# Tuning a minibinder against a HEPN domain protein

The target, a HEPN AbiU2-like domain-containing protein from Rhodobacterales: MSDRSSCLNLIGDIAVRWSEVEANLRELLWLYVGTDRPTFDLLFGRSSGDHVEKMLRKVVMAKEIDKIAQGDAIEALSRCKTIRDNRNTILHKMRSDHVDDAASLFPKLVATQESLISYAEALSACKINLSQFVARRDAVETPDGEDEAPDAHERVPTYEPINWPPKGSRIEIEVT

The starting design, a 65-residue minibinder: MAVILERRTNPEGYIYTLIAQDIPDYPDGIPRVLVTVTVENPDGKTRTGAPYIKRKKWLERRLAR

Folding the sequences together gives this model.
């Protein structure tokens, strides 16, 4: 077990990075729900990650009218599912294997950690990008109760998507 | 013509600054402005978005508030 300490470090890093992913998904949910922070924390502070993801999908589909921005948010959710499934597969194998099998899992732990780091960074960029886009849109909105005829010369910038990293493959673990 | 600064904090804690510039009228004669929004994140970093084009009346109504 020459690599036991390295495996534990990777597992620890995966856990930390996954917590960052969950936090950013909650921030995206807060962005689109649109309540004050104390109200949001009351409603969603104890919600599971799965519930946050389901609600985020529903709220984004209901409230985000820019289809490119909607697409980035949905892409983040789609990638999250693959990463979560991979993490769960690795953790399940660690639970079921005898203690002496850690070295056979090391390459898959590295692959999982690398995918998760790449996704966590992209998700953080996506969250900032969407937050900036919504803030700018809110800053220029027309006040309620004032009607204006449509203006053919009005220019409303569209959202610019982030550059998502290549999708990772599902991790398969051989039973030996 | 230059520059109108409005600085507000939105509910998420982002601070935004609006800058409007006069632009030449389009052939319809309706005056319009180029509006640029700069947003400061809660961490202090700022980004400036692509500009909007709005009727100058929009800006005048906003400043009257």
């Amino acid at each position: 077990m020459s690599d036991r300490s390295s495996c534990l470090n990777l597992i620890g890093d995966i856990a930390v990075r996954w917590s960052e992913v969950e936090a950013n998904l909650r921030e995206l949910l807060w962005l689109y729900v649109g309540t004050d922070r104390p109200t949001f924390d009351l409603l969603f502070g104890r919600s599971s990650g799965d519930h946050v993801e389901k609600m985020l999908r529903k709220v984004v589909m209901a409230k985000e009218i820019d289809k490119i921005a909607q697409g980035d948010a949905i892409e983040a959710l789609s990638r999250c599912k693959t990463i979560r499934d991979n993490r769960n597969t690795i953790l399940h194998k660690m639970r079921s294997d005898h203690v002496d099998d850690a070295a056979s899992l090391f390459p898959k732990l590295v692959a999982t950690q690398e995918s998760l780091i790449s996704y966590a960074e992209a998700l953080s960029a996506c969250k900032i990008n969407l937050s900036q886009f919504v803030a700018r849109r809110d800053a220029v909105e027309t006040p309620d109760g004032e009607d204006e005829a449509p203006d053919a010369h009005e220019r409303v910038p569209t959202y610019e998507p982030i550059n998502w990293p290549p999708k990772g493959s599902r991790i398969e673990i051989e039973v030996t | 013509m230059a520059v109108i600064l409005e600085r507000r904090t939105n509910p998420e804690g982002y601070i935004y600054t609006l800058i409007a510039q006069d632009i030449p009228d389009y052939p319809d004669g309706i005056p319009r402005v180029l509006v640029t929004v700069t947003v400061e994140n809660p961490d202090g970093k700022t980004r400036t978005g692509a500009p909007y084009i709005k009727r100058k009346k929009w800006l005048e109504r906003r400043l009257a508030r």

The site combines a target helix, running through Q132, A139 and V140, with the long, acidic loop that follows it and a neighboring patch around W30. All structures here are predicted, and every verdict on binding is computed from them rather than measured.

Each variant mutates the baseline, meaning the best binder so far, and is compared with it.

## 1. What does Y52K do?

Binder Y52 rests against target V140, V156 and P157. With lysine there, the design ranks far lower, and the model cannot place it reliably. The ring probably fills a hydrophobic patch between helix and loop that suits a charged chain poorly.

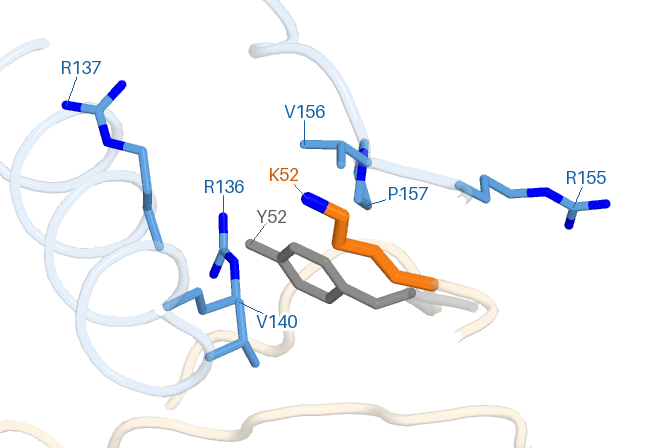
Y52K overlaid on the baseline pose near V140, V156 and P157, with the old side chain gray, the new one orange and target residues blue. Each close-up shows one of several predicted models, with close polar atoms joined by dashes; only those that persist from model to model count as bonds in the text.

## 2. How does P51L fare?

P51, in a binder loop, only grazes target R155 and P157. The variant ranks far worse and has no dependable pose. Such light contacts don't explain that, though proline may shape the approach to the next strand.

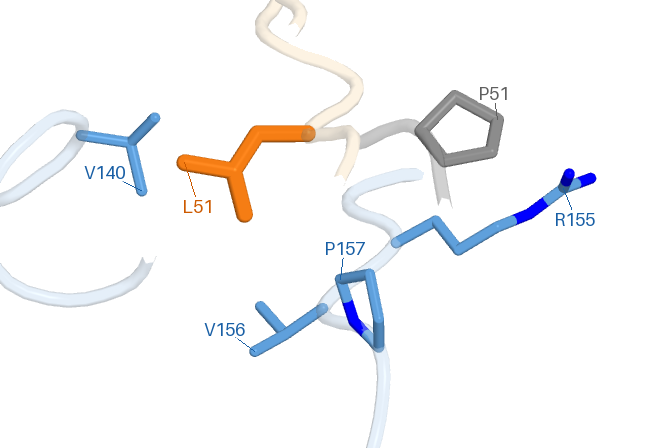
P51L on the baseline pose, near target R155 and P157.

## 3. What about P11T/Y26K?

Binder P11 brushes target W30, while Y26 leans on target H153. By the model, this pair is far less likely to bind, and its placement is uncertain. Either loop mutation could be responsible.

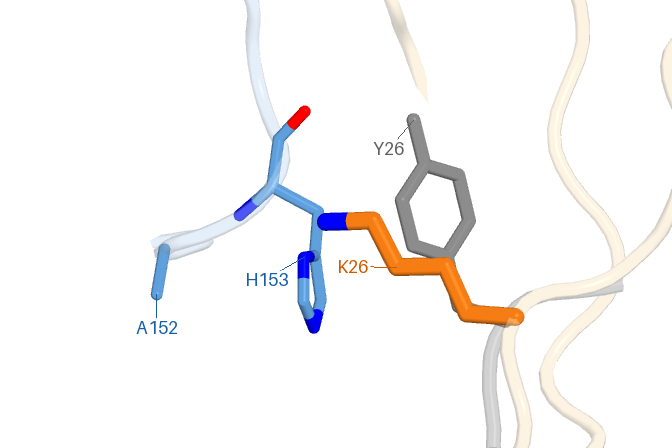
Y26K on the baseline pose, near target A152 and H153.

## 4. What happens with N41T?

Binder N41 makes a hydrogen bond to target Q132. The variant ranks lower. Threonine still touches Q132 but loses the bond, perhaps because its polar group has less reach. A new contact between binder V37 and target A139 does not compensate.

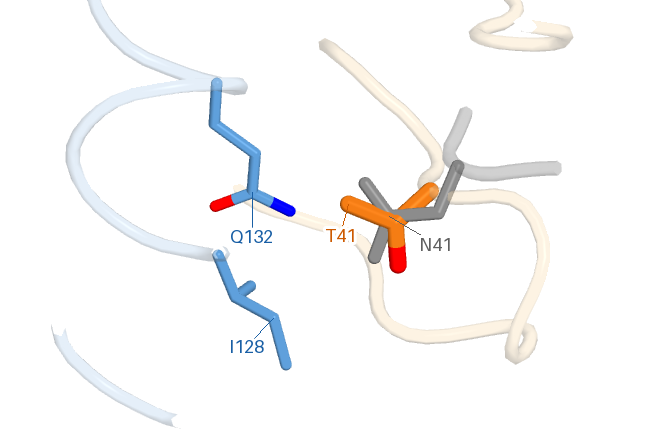
N41T beside target I128 and Q132.

## 5. Where does A50V land?

A50 sits in a binder loop against target P157. Valine ranks far worse, leaving no trustworthy pose. Its branching right next to the backbone may fit this loop badly.

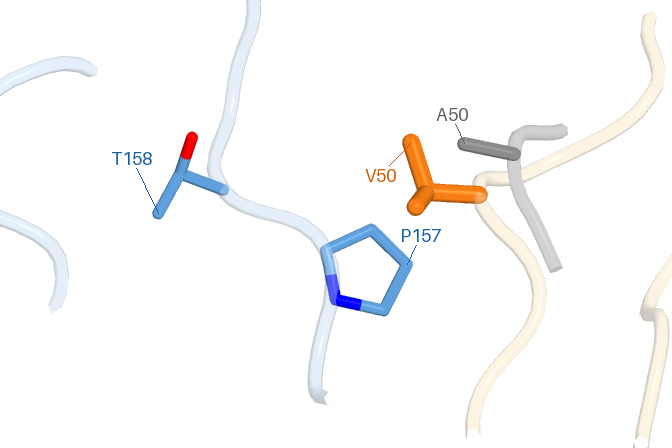
A50V on the baseline pose, near target P157 and T158.

## 6. What comes of R32K/Y52K?

Binder R32 forms a salt bridge with target D151 and lies against H153, while Y52 covers the target's hydrophobic patch. The pair ranks far lower, with no settled placement. Y52K alone does likewise, so this says little about R32K.

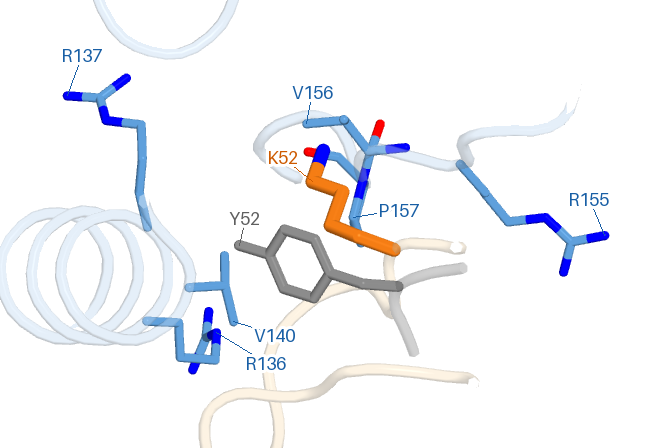
Y52K on the baseline pose, among target V140, V156 and P157.

## 7. How about R55H?

From the binder's fifth strand, R55 forms a salt bridge with target D151 and hydrogen bonds to the backbone of A149 and P150. The model finds the variant far less likely to bind and cannot position it confidently. Histidine, shorter and mostly neutral, probably cannot hold the acidic loop as arginine does.

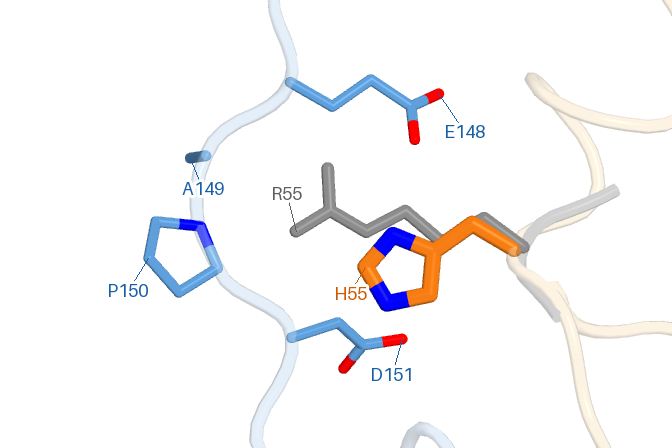
R55H on the baseline pose, near target A149, P150 and D151.

## 8. And R55E?

This reverses the charge of the same arginine facing target D151. It ranks far worse, without a reliable pose. Glutamate likely repels D151, and its side chain cannot donate hydrogen bonds to backbone carbonyls.

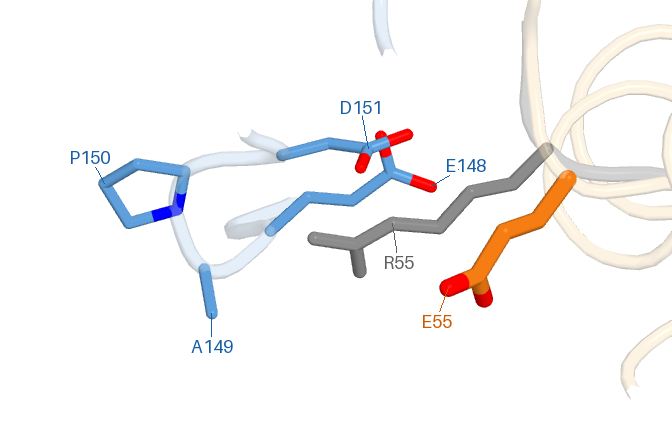
R55E on the baseline pose, near target E148 and D151.

## 9. What does R32K do alone?

The mutation keeps a positive charge where arginine meets target D151 and H153. The design ranks far lower, its position unresolved. Charge alone seems insufficient: arginine's flat tip may be needed to pair with the carboxylate while lying against the histidine.

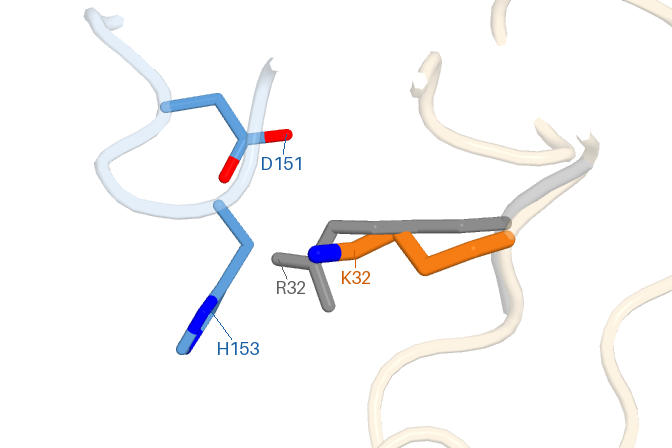
R32K on the baseline pose, near target D151 and H153.

## 10. How does Y16F/Y52K compare?

Binder Y16 touches target A139, and Y52 meets target V140, V156 and P157. The combination ranks far worse and gives no convincing complex. Y52K is enough to account for that, so the effect of removing Y16's hydroxyl stays unknown.

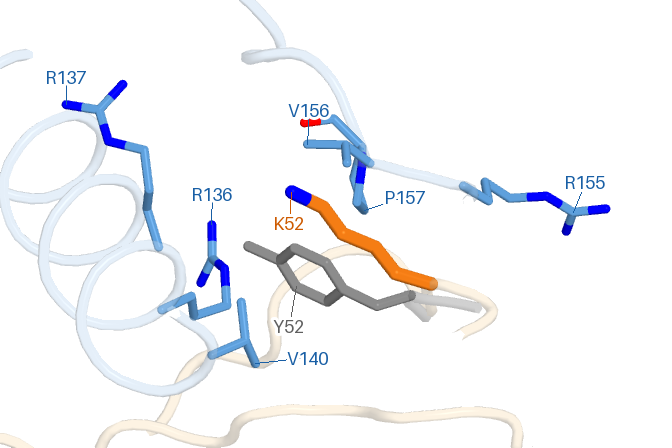
Y52K on the baseline pose, facing target V140, V156 and P157.

## 11. What follows from R47Y?

R47, on the binder's fourth strand, hydrogen bonds to target N129 and rests on Q132. The variant ranks about the same, so the starting design remains the baseline. Tyrosine loses the bond but keeps the Q132 contact, which binder Y14 now shares. The bond appears dispensable, or the extra packing offsets its loss.

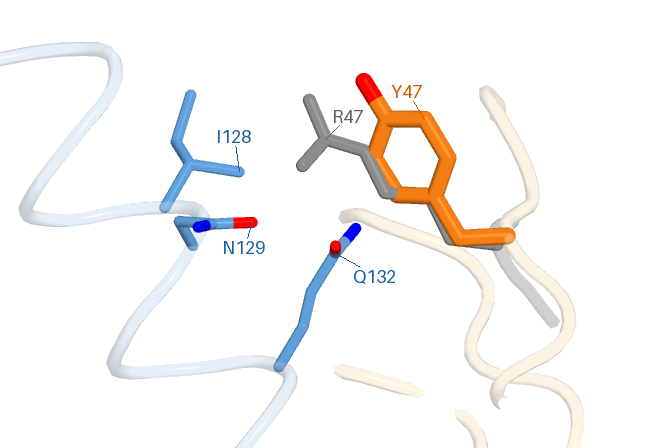
R47Y beside target I128, N129 and Q132.

## 12. What about E12K?

E12, in a binder loop, has no consistent contact with the target. The charge reversal is far less likely to bind, by the model, and yields no firm pose. Contacts offer no explanation, although repulsion from nearby target R37 is possible.

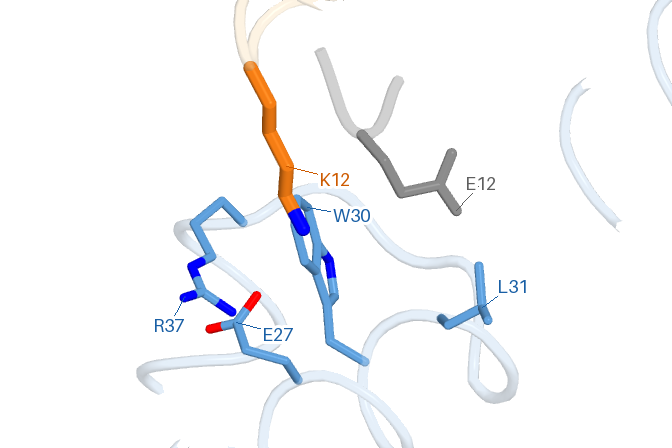
E12K on the baseline pose, near target E27, W30 and R37.

## 13. How does K45L fare?

K45, on the binder's fourth strand, makes no lasting target contact. Leucine ranks higher, and K45L joins the baseline. The new side chain just brushes target I128 and Q132. A nonpolar neighbor may suit I128, but contact this light is a thin explanation.

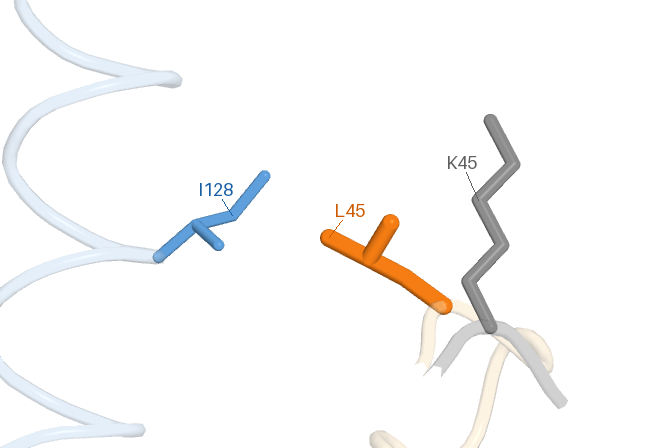
K45L beside target I128.

## 14. What happens with E12Q/A50K?

In this baseline, binder E12 lies against target W30, and A50 against target P157. The pair ranks better, and both mutations carry forward.

Q12 hydrogen bonds to the target backbone at W30 and touches W30 and G34. K50 keeps the P157 contact and adds a salt bridge to target E160, while binder W58 picks up target T142. Unlike valine, lysine is slim near the backbone and can reach a distant charge, which may explain its fit. Either mutation could supply the gain.

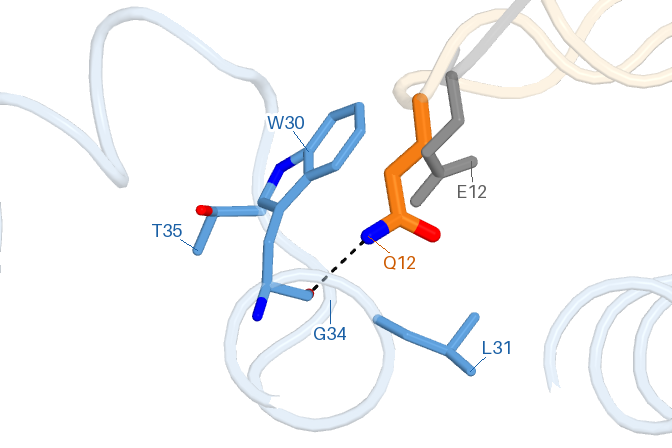
E12Q beside target W30, L31, G34 and T35.

## 15. Where does Y26G/I53K land?

Binder Y26 contacts target H153. Binder I53 lies against target R155, their backbones hydrogen bonded. The variant ranks far lower and cannot be placed with confidence. Glycine removes a contacting side chain, and lysine may be repelled by R155, but the effects cannot be separated.

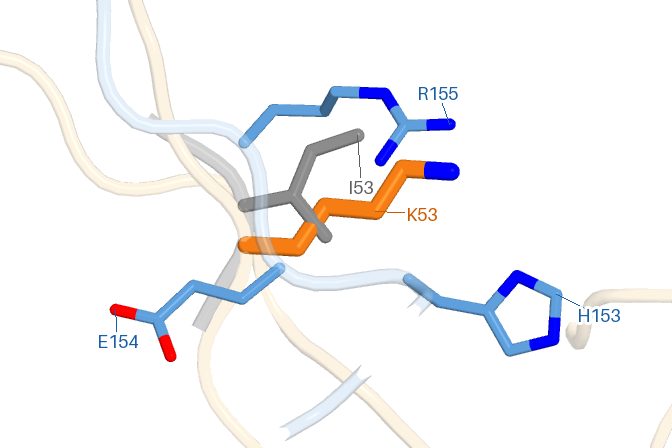
I53K on the baseline pose, near target H153, E154 and R155.

## 16. What comes of Y16W/R55K?

Binder Y16 touches target A139, while R55 now pairs with target D147 and D151 and bonds to the A149 backbone. This design ranks far worse, with an uncertain pose. Tryptophan may be too bulky, or lysine may lack arginine's spread of hydrogen bonds, which would fit the other results at position 55.

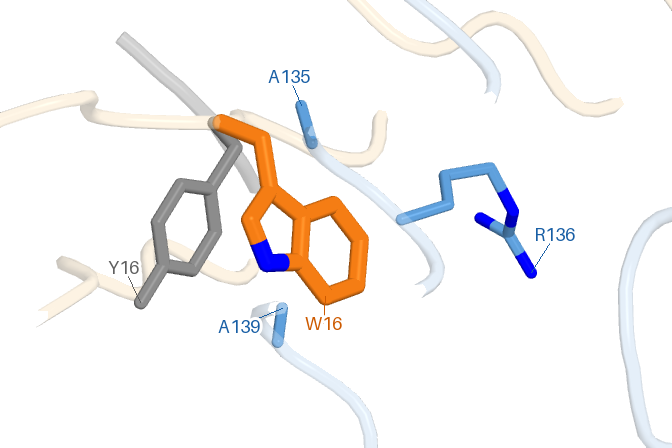
Y16W beside target A135, R136 and A139.

## 17. What does R61E do?

R61, on the binder's helix, rests against target E146. By the model, glutamate makes binding far less likely, and no clear pose emerges. The probable cause is a negative charge facing target E146 and D147.

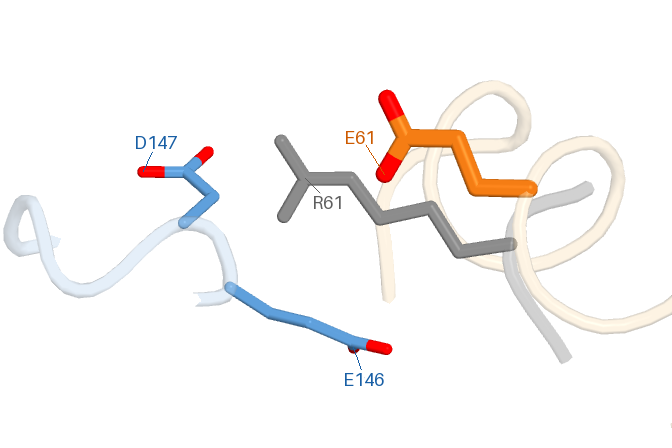
R61E on the baseline pose, near target E146 and D147.

## 18. How does L5F/Y26Q compare?

L5, on the binder's first strand, has no regular target contact, while Y26 leans on target H153. The pair ranks higher and becomes the baseline.

F5 likewise has no regular contact, and Q26 still meets H153, so that contact needs no ring. Elsewhere, binder Q12 gains a bond to the target's T35 backbone, and I53 reaches target E154. Binder R55 loses its bond to target A149, and W58 leaves target T142. These mixed shifts don't clearly explain the gain or single out either mutation.

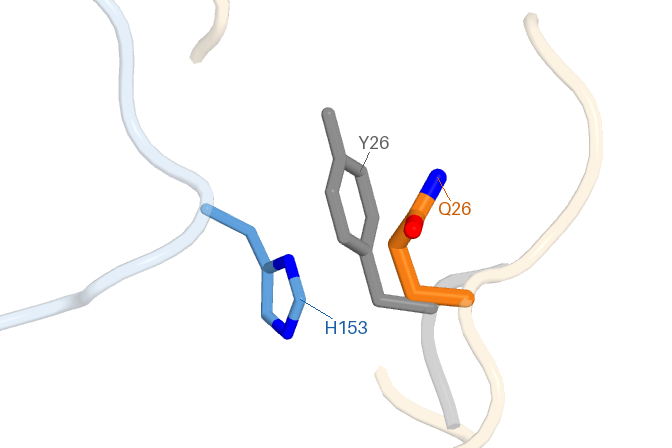
Y26Q beside target H153.

## The resulting design

The best design carries L5F/E12Q/Y26Q/K45L/A50K: MAVIFERRTNPQGYIYTLIAQDIPDQPDGIPRVLVTVTVENPDGLTRTGKPYIKRKKWLERRLAR

It ranks far higher than the start, and its interface is predicted with confidence.

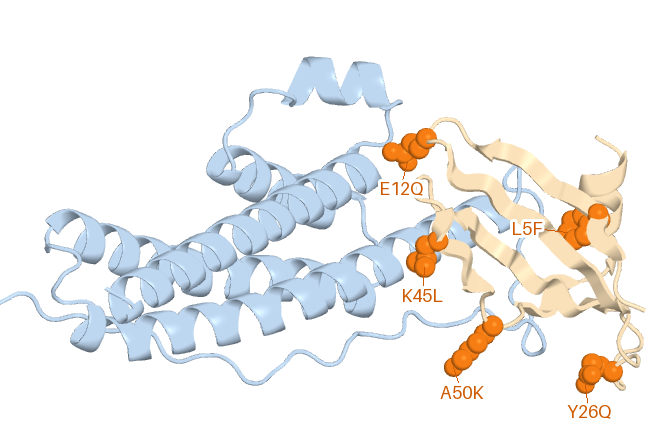
The final complex, with the target pale blue, the binder pale orange and the mutated side chains as orange spheres.

## What this target wants

Along the target's acidic loop, the predictions favor binder arginines at 32 and 55, both paired with target D151. They also favor keeping Y52 over target V140, V156 and P157, and I53 backbone-paired with target R155.

Against the target helix, the modelled interface uses aromatic and aliphatic packing from binder Y14, Y16, V37, V39, L45 and W58, plus hydrogen bonds from N41. Position 47 accepts arginine or tyrosine. Around the edges, the favored design has glutamine at 12 by target W30, glutamine at 26 by target H153 and lysine at 50 by target E160, though none is tested alone.

The predictions argue against lysine at binder positions 12, 32 and 52, glutamate at 55 and 61, histidine at 55, threonine at 41 and valine at 50. They also favor proline over leucine at 51, despite how little it touches the target.